The starting design was a 63-residue helical minibinder that lay with its first and third helices against an archaeal HTH asnC-type domain-containing protein. Binding effects described here, like the structures behind them, were computed and not measured.

Target: MSELDETNKEILRLLCEDSRYQYTQIQKLLKKRGHSLTREAVEYRVKRMLENGTIQKFAMITDPEKLGYHLCAHITIQIADPDRCDEIGRWLASLPNTAYVHAAASLFDIGARIFFTDTRDLLSFLETLKKDSRIKSFTFDLIRKTYKVGPISPP

Starting design: MTSEEILDLVDNAFEKLRTEGMTKAEAYAYTAEELEIVEEGSDSDLARMAVQVLRQLAELVPN

Structure prediction before any mutation:
């Protein structure tokens, strides 16, 4: 069995609702769901999940508009040489305004969600993509509405 | 048009047309049309991308 027993799954579901829950609050909520643990046991389980990578990090989800990002684009990239896909993926991931980057089932396709302050910012970035010889082609779609931004809960 | 002129045109599209009673969508669409005509036959990648951006902006306007 994986390290993810039913108690850890419930802890993760609670942290998906609010990762700022105090360990005592998690303890109380777990008890109502049939899991009786001390606060110290809850804390130990959370720390173990951080140590083993089940929880990668705690971070906030913000409203991009309030950060000054007024445009959002989904960008797809076709890589000229499939061996260079990781180079482009890592570069995009390093940008502070990239929300996510993935390689598709094909090793030479990348999708990214990237935020921009205005049209000039967007066009400047698109020019960068156009000038990059590693990129065969790209598309972009401005996003009208986002219905959900992670996290995901255990099944 | 120069690169800076294209960027300014896109930046200012709505403000230039606001006093003429245009909605944002109308302003972006007219600006895209104007830029496409002015840059017809041009090899400018920036102009082509700017037209695409303006057309997509025109589609975003519904609440």
């Amino acid at each position: 069995m994986s390290e993810l027993d039913e108690t850890n799954k419930e802890i993760l579901r609670l942290l998906c609702e609010d990762s700022r829950y105090q360990y005592t609050q998690i303890q109380k909520l777990l008890k109502k769901r049939g899991h009786s643990l001390t606060r110290e046991a809850v804390e130990y389980r959370v720390k173990r999940m951080l140590e083993n990578g089940t929880i990668q990090k705690f971070a906030m989800i913000t409203d991009p508009e309030k950060l000054g990002y007024h445009l959002c684009a989904h960008i797809t990239i076709q890589i000229a040489d499939p061996d260079r896909c990781d180079e482009i993926g890592r570069w995009l991931a390093s940008l502070p305004n990239t929300a996510y980057v993935h390689a598709a089932a094909s090793l030479f396709d990348i999708g990214a969600r990237i935020f921009f302050t205005d049209t000039r910012d967007l066009l400047s970035f698109l020019e960068t993509l156009k000038k990059d010889s590693r990129i065969k082609s790209f598309t972009f779609d401005l996003i009208r509405k986002t219905y959900k931004v992670g996290p995901i809960s255990p099944p | 048009m120069t690169s800076e002129e294209i960027l300014d045109l896109v930046d200012n599209a709505f403000e230039k047309l606001r006093t003429e009673g245009m909605t944002k969508a109308e302003a972006y669409a007219y600006t895209a049309e104007e830029l496409e005509i002015v840059e017809e036959g041009s090899d400018s990648d920036l102009a082509r991308m700017a037209v695409q951006v303006l057309r997509q902006l025109a589609e975003l306007v519904p609440n």

Binder helix 1 presented acidic side chains to the target's Arg120, and both helices closed around the target's Leu123. Helix 3 ran from the target's Lys130 across Phe140 and Leu142, on a strand, to Arg144. Each round altered the best design so far, called the parent.

Round 1 made E4W, R48Y and A50V. The binder's Glu4 had formed a salt bridge with the target's Arg120, Ala50 had packed against Leu123, and Arg48 had no steady contact. The set was predicted to be very harmful. Trp4 rested on Arg120 without pairing with its charge, and although Val50 still met Leu123, the binder's Leu46 no longer did. The extra bulk may have shifted the helices.

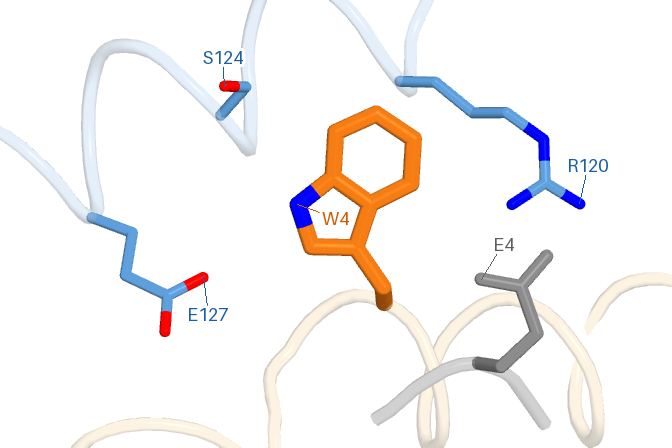
E4W near the target's Arg120, Ser124 and Glu127, with the old side chain gray, the new one orange and target residues blue. Each close-up shows one of several predicted models, with close polar atoms joined by dashes; a bond that most other predictions lack is treated as absent in the text.

Round 2 tried L7A, D8T and L46F. In the parent, Leu7 lay against the target's Arg120 and Leu123, Asp8 paired with Arg120, and Leu46 touched Leu123 and Glu127. A much weaker binder was expected, and it could not be placed reliably. Reshaping the cover over Leu123 while removing a charge pair was perhaps too much.

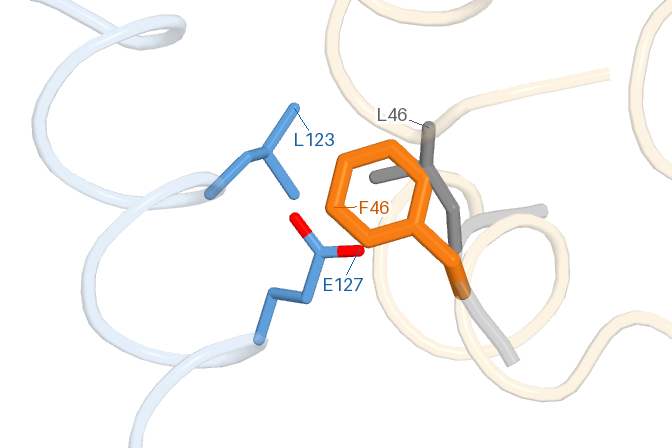
L46F with the target's Leu123 and Glu127.

Round 3 combined E4D, at the bridge to Arg120, with D45E and L60I. The binder's Asp45 had leaned on the target's Lys130, and Leu60 on Leu142 and Arg144. The changes were predicted to be harmless but brought no gain, so the parent stayed. Glu45 and Ile60 kept their partners. The shorter Asp4 lost its bridge, suggesting that this pair was dispensable, at least with the negative charge retained.

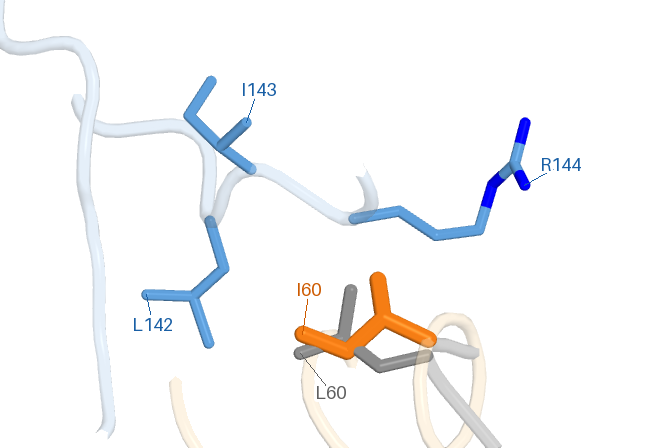
L60I beside the target's Leu142, Ile143 and Arg144.

In round 4, D8Y replaced a partner of Arg120, D45E lengthened the side chain on Lys130, and R48G removed one with no steady contact. This was computed to be strongly unfavorable. Glu45 gained a salt bridge to Lys130, but Tyr8 only grazed Arg120, and the binder's Glu4 lost its bridge too. Glycine may also have loosened helix 3.

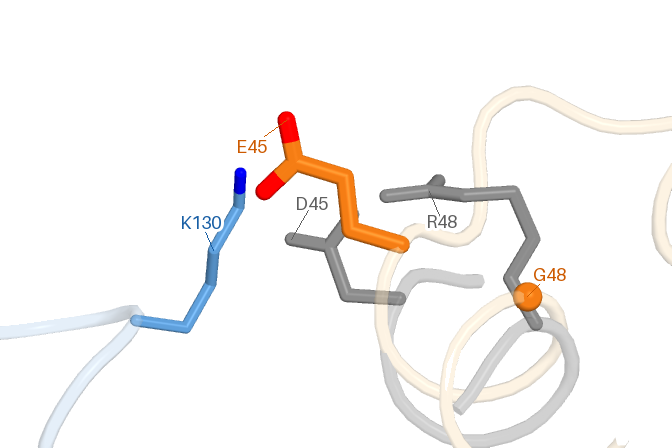
D45E and R48G with the target's Lys130.

Round 5 brought L7D, V10N and R48Y. Leu7 had covered the target's Arg120 and Leu123, Val10 had covered Thr119 and Leu123, and Arg48 had no regular partner. The prediction was of great harm, with no trustworthy binding pose. Small polar groups probably made poor neighbors for the nonpolar Leu123.

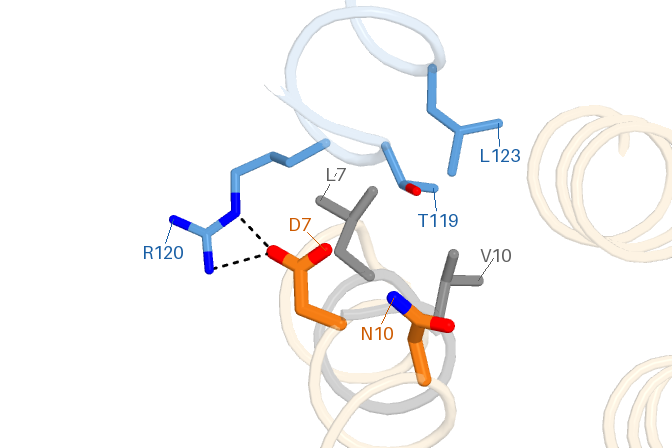
L7D and V10N facing the target's Thr119, Arg120 and Leu123.

Round 6 tested E40Q, S42T and Q52E. Of the old residues, only Gln52 had steadily touched the target, at Phe140. The trio was computed to be neutral and was not adopted. Glu52, similar in shape to glutamine, lay on the same ring, while the others remained off the interface.

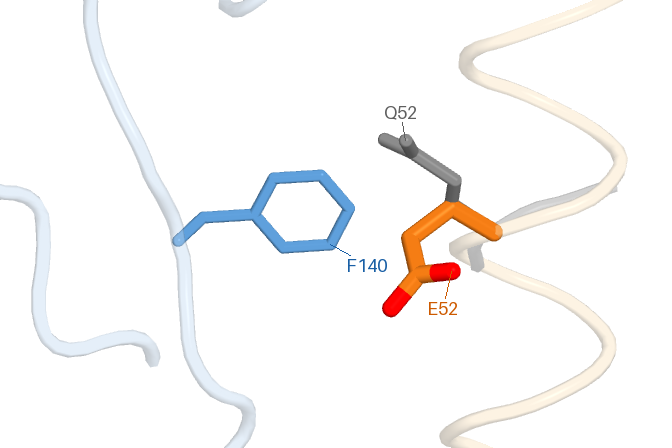
Q52E next to the target's Phe140.

Round 7 joined D8Y, at the Arg120 bridge, to Q56Y and L60E. The binder's Gln56 had packed on Phe140 and Leu142 and hydrogen-bonded to their backbone, and Leu60 had rested on Leu142 and Arg144. The variant was expected to bind far more weakly, and its position was uncertain. Tyrosine likely could not reproduce the amide's bonds to the strand, and glutamate put a charge beside Leu142.

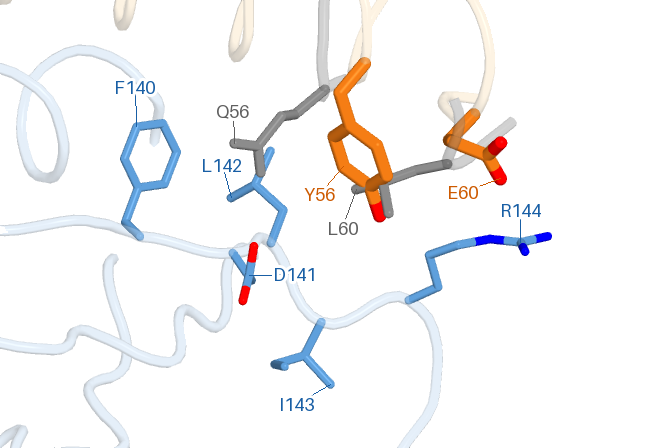
Q56Y and L60E along the target's Phe140 to Arg144.

Round 8 introduced D11Y, V53W and Q56F. Asp11 had paired with the target's Arg120, Val53 had nestled among Leu122, Leu123 and Phe140, and Gln56 had held the strand. These changes were computed to be highly unfavorable, leaving no dependable pose. Tryptophan was probably too large for the valine's niche, and a phenyl ring could not supply the backbone hydrogen bonds.

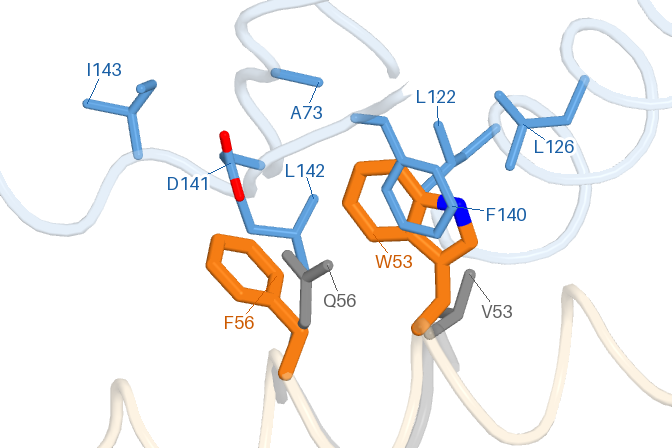
V53W and Q56F overlaid on the parent's pose, near the target's Leu122, Leu126, Phe140 and Leu142.

Round 9 made E4Q, V53I and L60Y, at the Arg120 bridge, the nonpolar niche and the Leu142–Arg144 contact, respectively. Together they were predicted to be very harmful. Ile53 additionally reached the target's Thr119 and Leu126, but Gln4 scarcely met Arg120, and Tyr60 kept Arg144 while leaving Leu142. Broader central packing apparently did not offset losses at both ends.

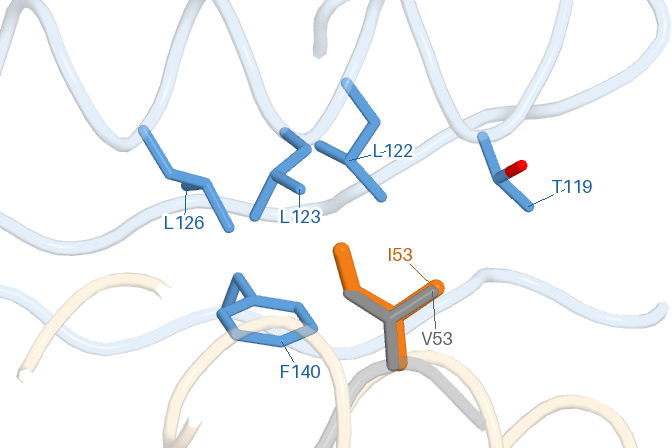
V53I among the target's Thr119, Leu122, Leu123, Leu126 and Phe140.

Round 10 tried E4I, L7R and A50G, where Glu4 had paired with Arg120, Leu7 had lain on Arg120 and Leu123, and Ala50 had touched Leu123. The result was expected to be a far weaker binder. Arg7 formed a salt bridge with the target's Glu127, but Ile4 made no steady contact, and the binder's positions 7, 50 and 53 all largely let go of Leu123. Uncovering that leucine was a plausible cost.

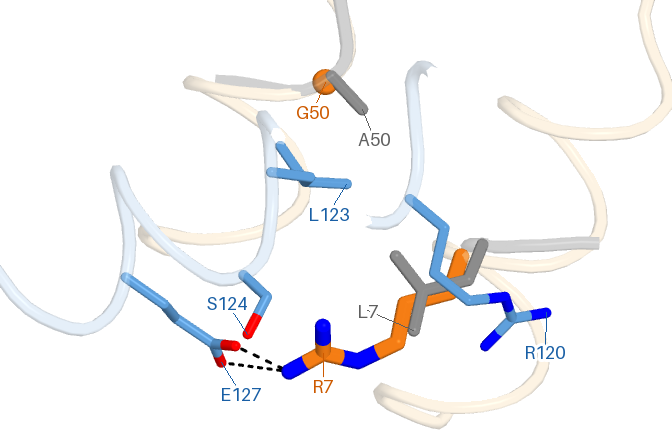
L7R and A50G around the target's Arg120, Leu123, Ser124 and Glu127.

Round 11 combined A25H, Q52E and L60M. Ala25, on helix 2, had no steady target contact, Gln52 had touched Phe140, and Leu60 had touched Leu142 and Arg144. The set was predicted to be helpful and became the parent. Glu52 and Met60 kept the same partners, His25 found none, and the binder's Asp11 lost its bridge to Arg120. Flexible methionine may have fitted better, but the contacts did not explain the gain.

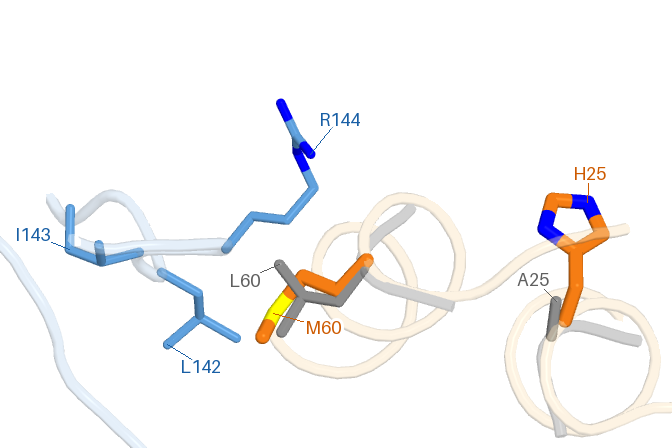
L60M and A25H, with the target's Leu142, Ile143 and Arg144.

Round 12 added L7K, K16R and E39A. Leu7 had packed against the target's Arg120 and Leu123, whereas Lys16 and Glu39 had no lasting contacts. This was computed to be favorable, and all three changes were carried forward. Lys7 preserved the packing while adding a hydrogen bond to Ser124 and a salt bridge to Glu127, although the binder's Val53 slipped off Leu123. Lysine's hydrocarbon stem and charged tip seemed to suit this mixed surface, but its effect was never isolated from the other two changes.

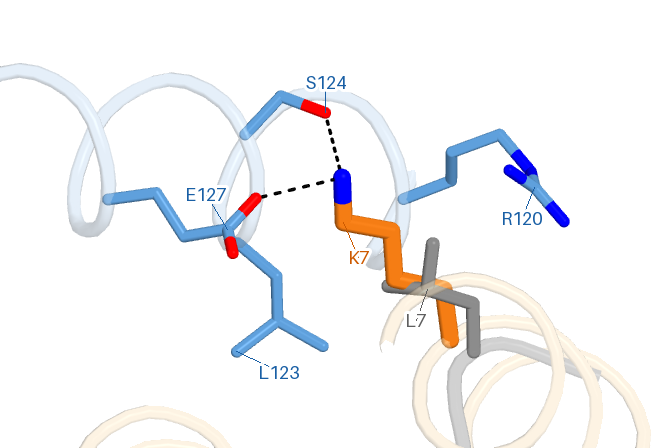
L7K with the target's Arg120, Leu123, Ser124 and Glu127.

Round 13 tested S3A, E4T and K7R. Ser3 had brushed the target's Glu127, Glu4 had paired with Arg120, and Lys7 had made the contacts just described. A large loss of binding was predicted. Ala3 and Thr4 had no steady partners. Arg7 kept the Glu127 bridge but lost the packing and hydrogen bond, and brought its charge close to Arg120. With Glu4 gone, that repulsion was probably harder to offset.

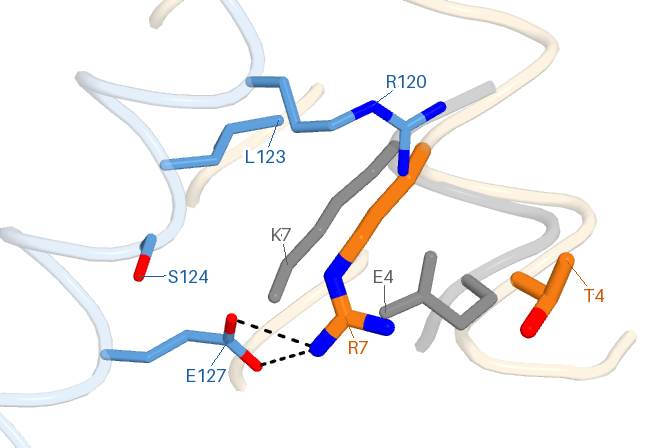
K7R and E4T near the target's Arg120, Leu123, Ser124 and Glu127.

In round 14, E4L and D8N replaced the acids paired with Arg120, and Q56V replaced the glutamine bonded to the Phe140 and Leu142 backbone. The combination was computed to be very unfavorable, and no reliable pose emerged. Polar anchors on both helices had gone at once, which likely explained it.

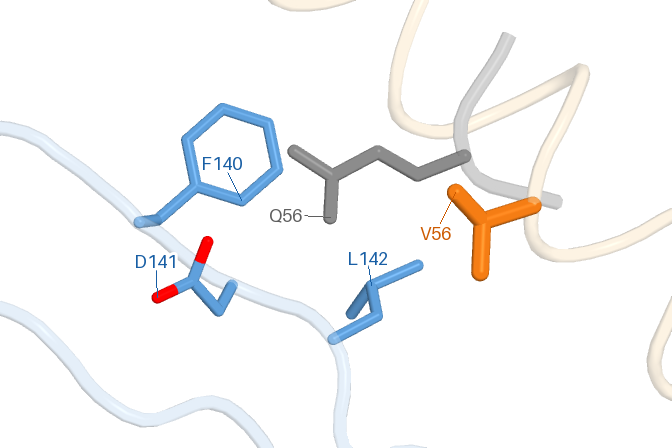
Q56V opposite the target's Phe140, Asp141 and Leu142.

Round 15 made S3Y, L46Y and L57S. Ser3 had lightly touched the target's Glu127, Leu46 had lain on Leu123 and Glu127, and Leu57 had packed against Leu142. Binding was expected to be much weaker, and the arrangement was unresolved. Serine presumably left Leu142 less covered, while the tyrosines may have crowded Glu127.

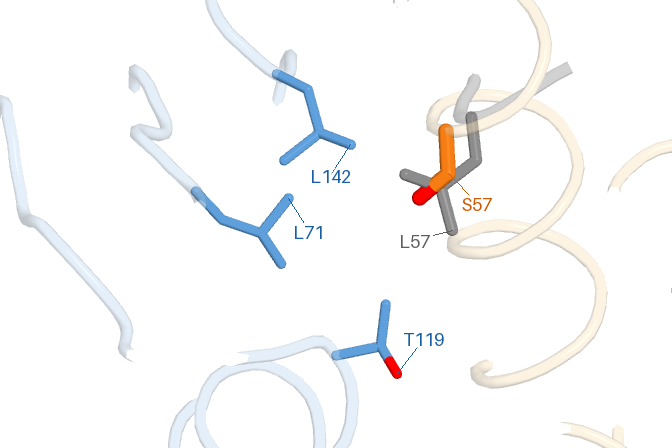
L57S near the target's Leu71, Thr119 and Leu142.

Round 16 brought E4R, D11W and A50P. Glu4 had paired with Arg120, Asp11 now sat near the target's like-charged Asp118, and Ala50 had touched Leu123. The changes were predicted to be severely harmful, with no credible pose. Any relief near Asp118 was probably outweighed by arginine facing arginine and by a proline within helix 3.

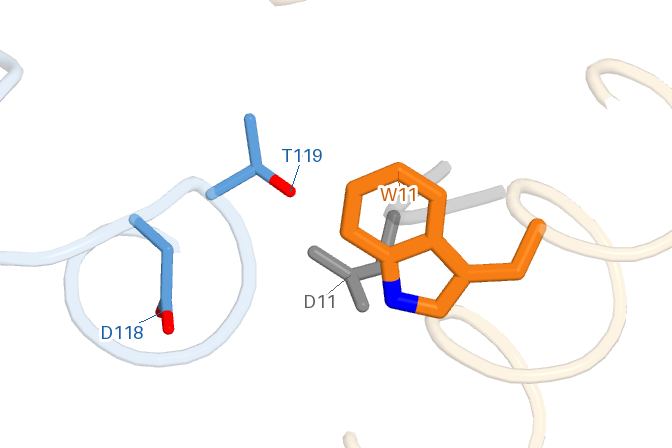
D11W overlaid on the parent's pose, beside the target's Asp118 and Thr119.

The best design was the one from round 12, carrying L7K, K16R, A25H, E39A, Q52E and L60M. Its interface was modelled with confidence, and it was expected to be a far stronger binder than the start.

Final design: MTSEEIKDLVDNAFERLRTEGMTKHEAYAYTAEELEIVAEGSDSDLARMAVEVLRQLAEMVPN

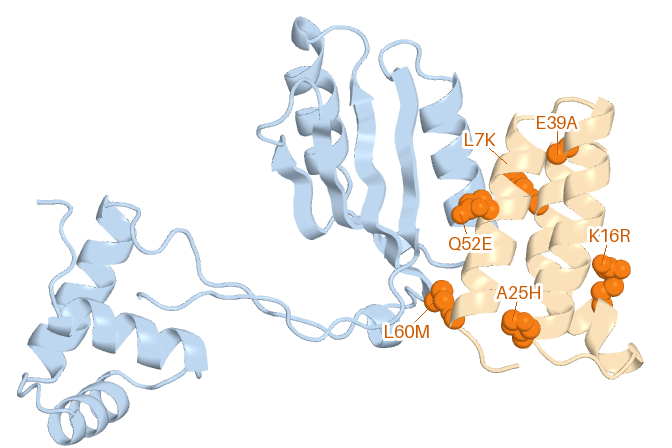
The final complex, with the target pale blue, the binder pale orange and side chains that differ from the start as orange spheres.

The predictions favored a binder that covered the target's nonpolar patch, from Leu123 to Phe140 and Leu142, with modest aliphatic side chains: Val10, Leu46, Met49, Ala50, Val53 and Leu57, with methionine at 60, where leucine and isoleucine also served. Around these they favored acids at binder positions 4 and 8 toward Arg120, lysine at 7 reaching Ser124 and Glu127, and glutamine at 56 for the strand backbone. Position 45 accepted either acid, and position 52 glutamine or glutamate.

Since changes always came in groups, the warnings applied to combinations. The predictions disfavored those that put aromatic bulk into the interface, small polar residues on the nonpolar patch, arginine near the target's Arg120, or glycine or proline in helix 3. A new salt bridge was not enough when packing on Leu123 was lost alongside it.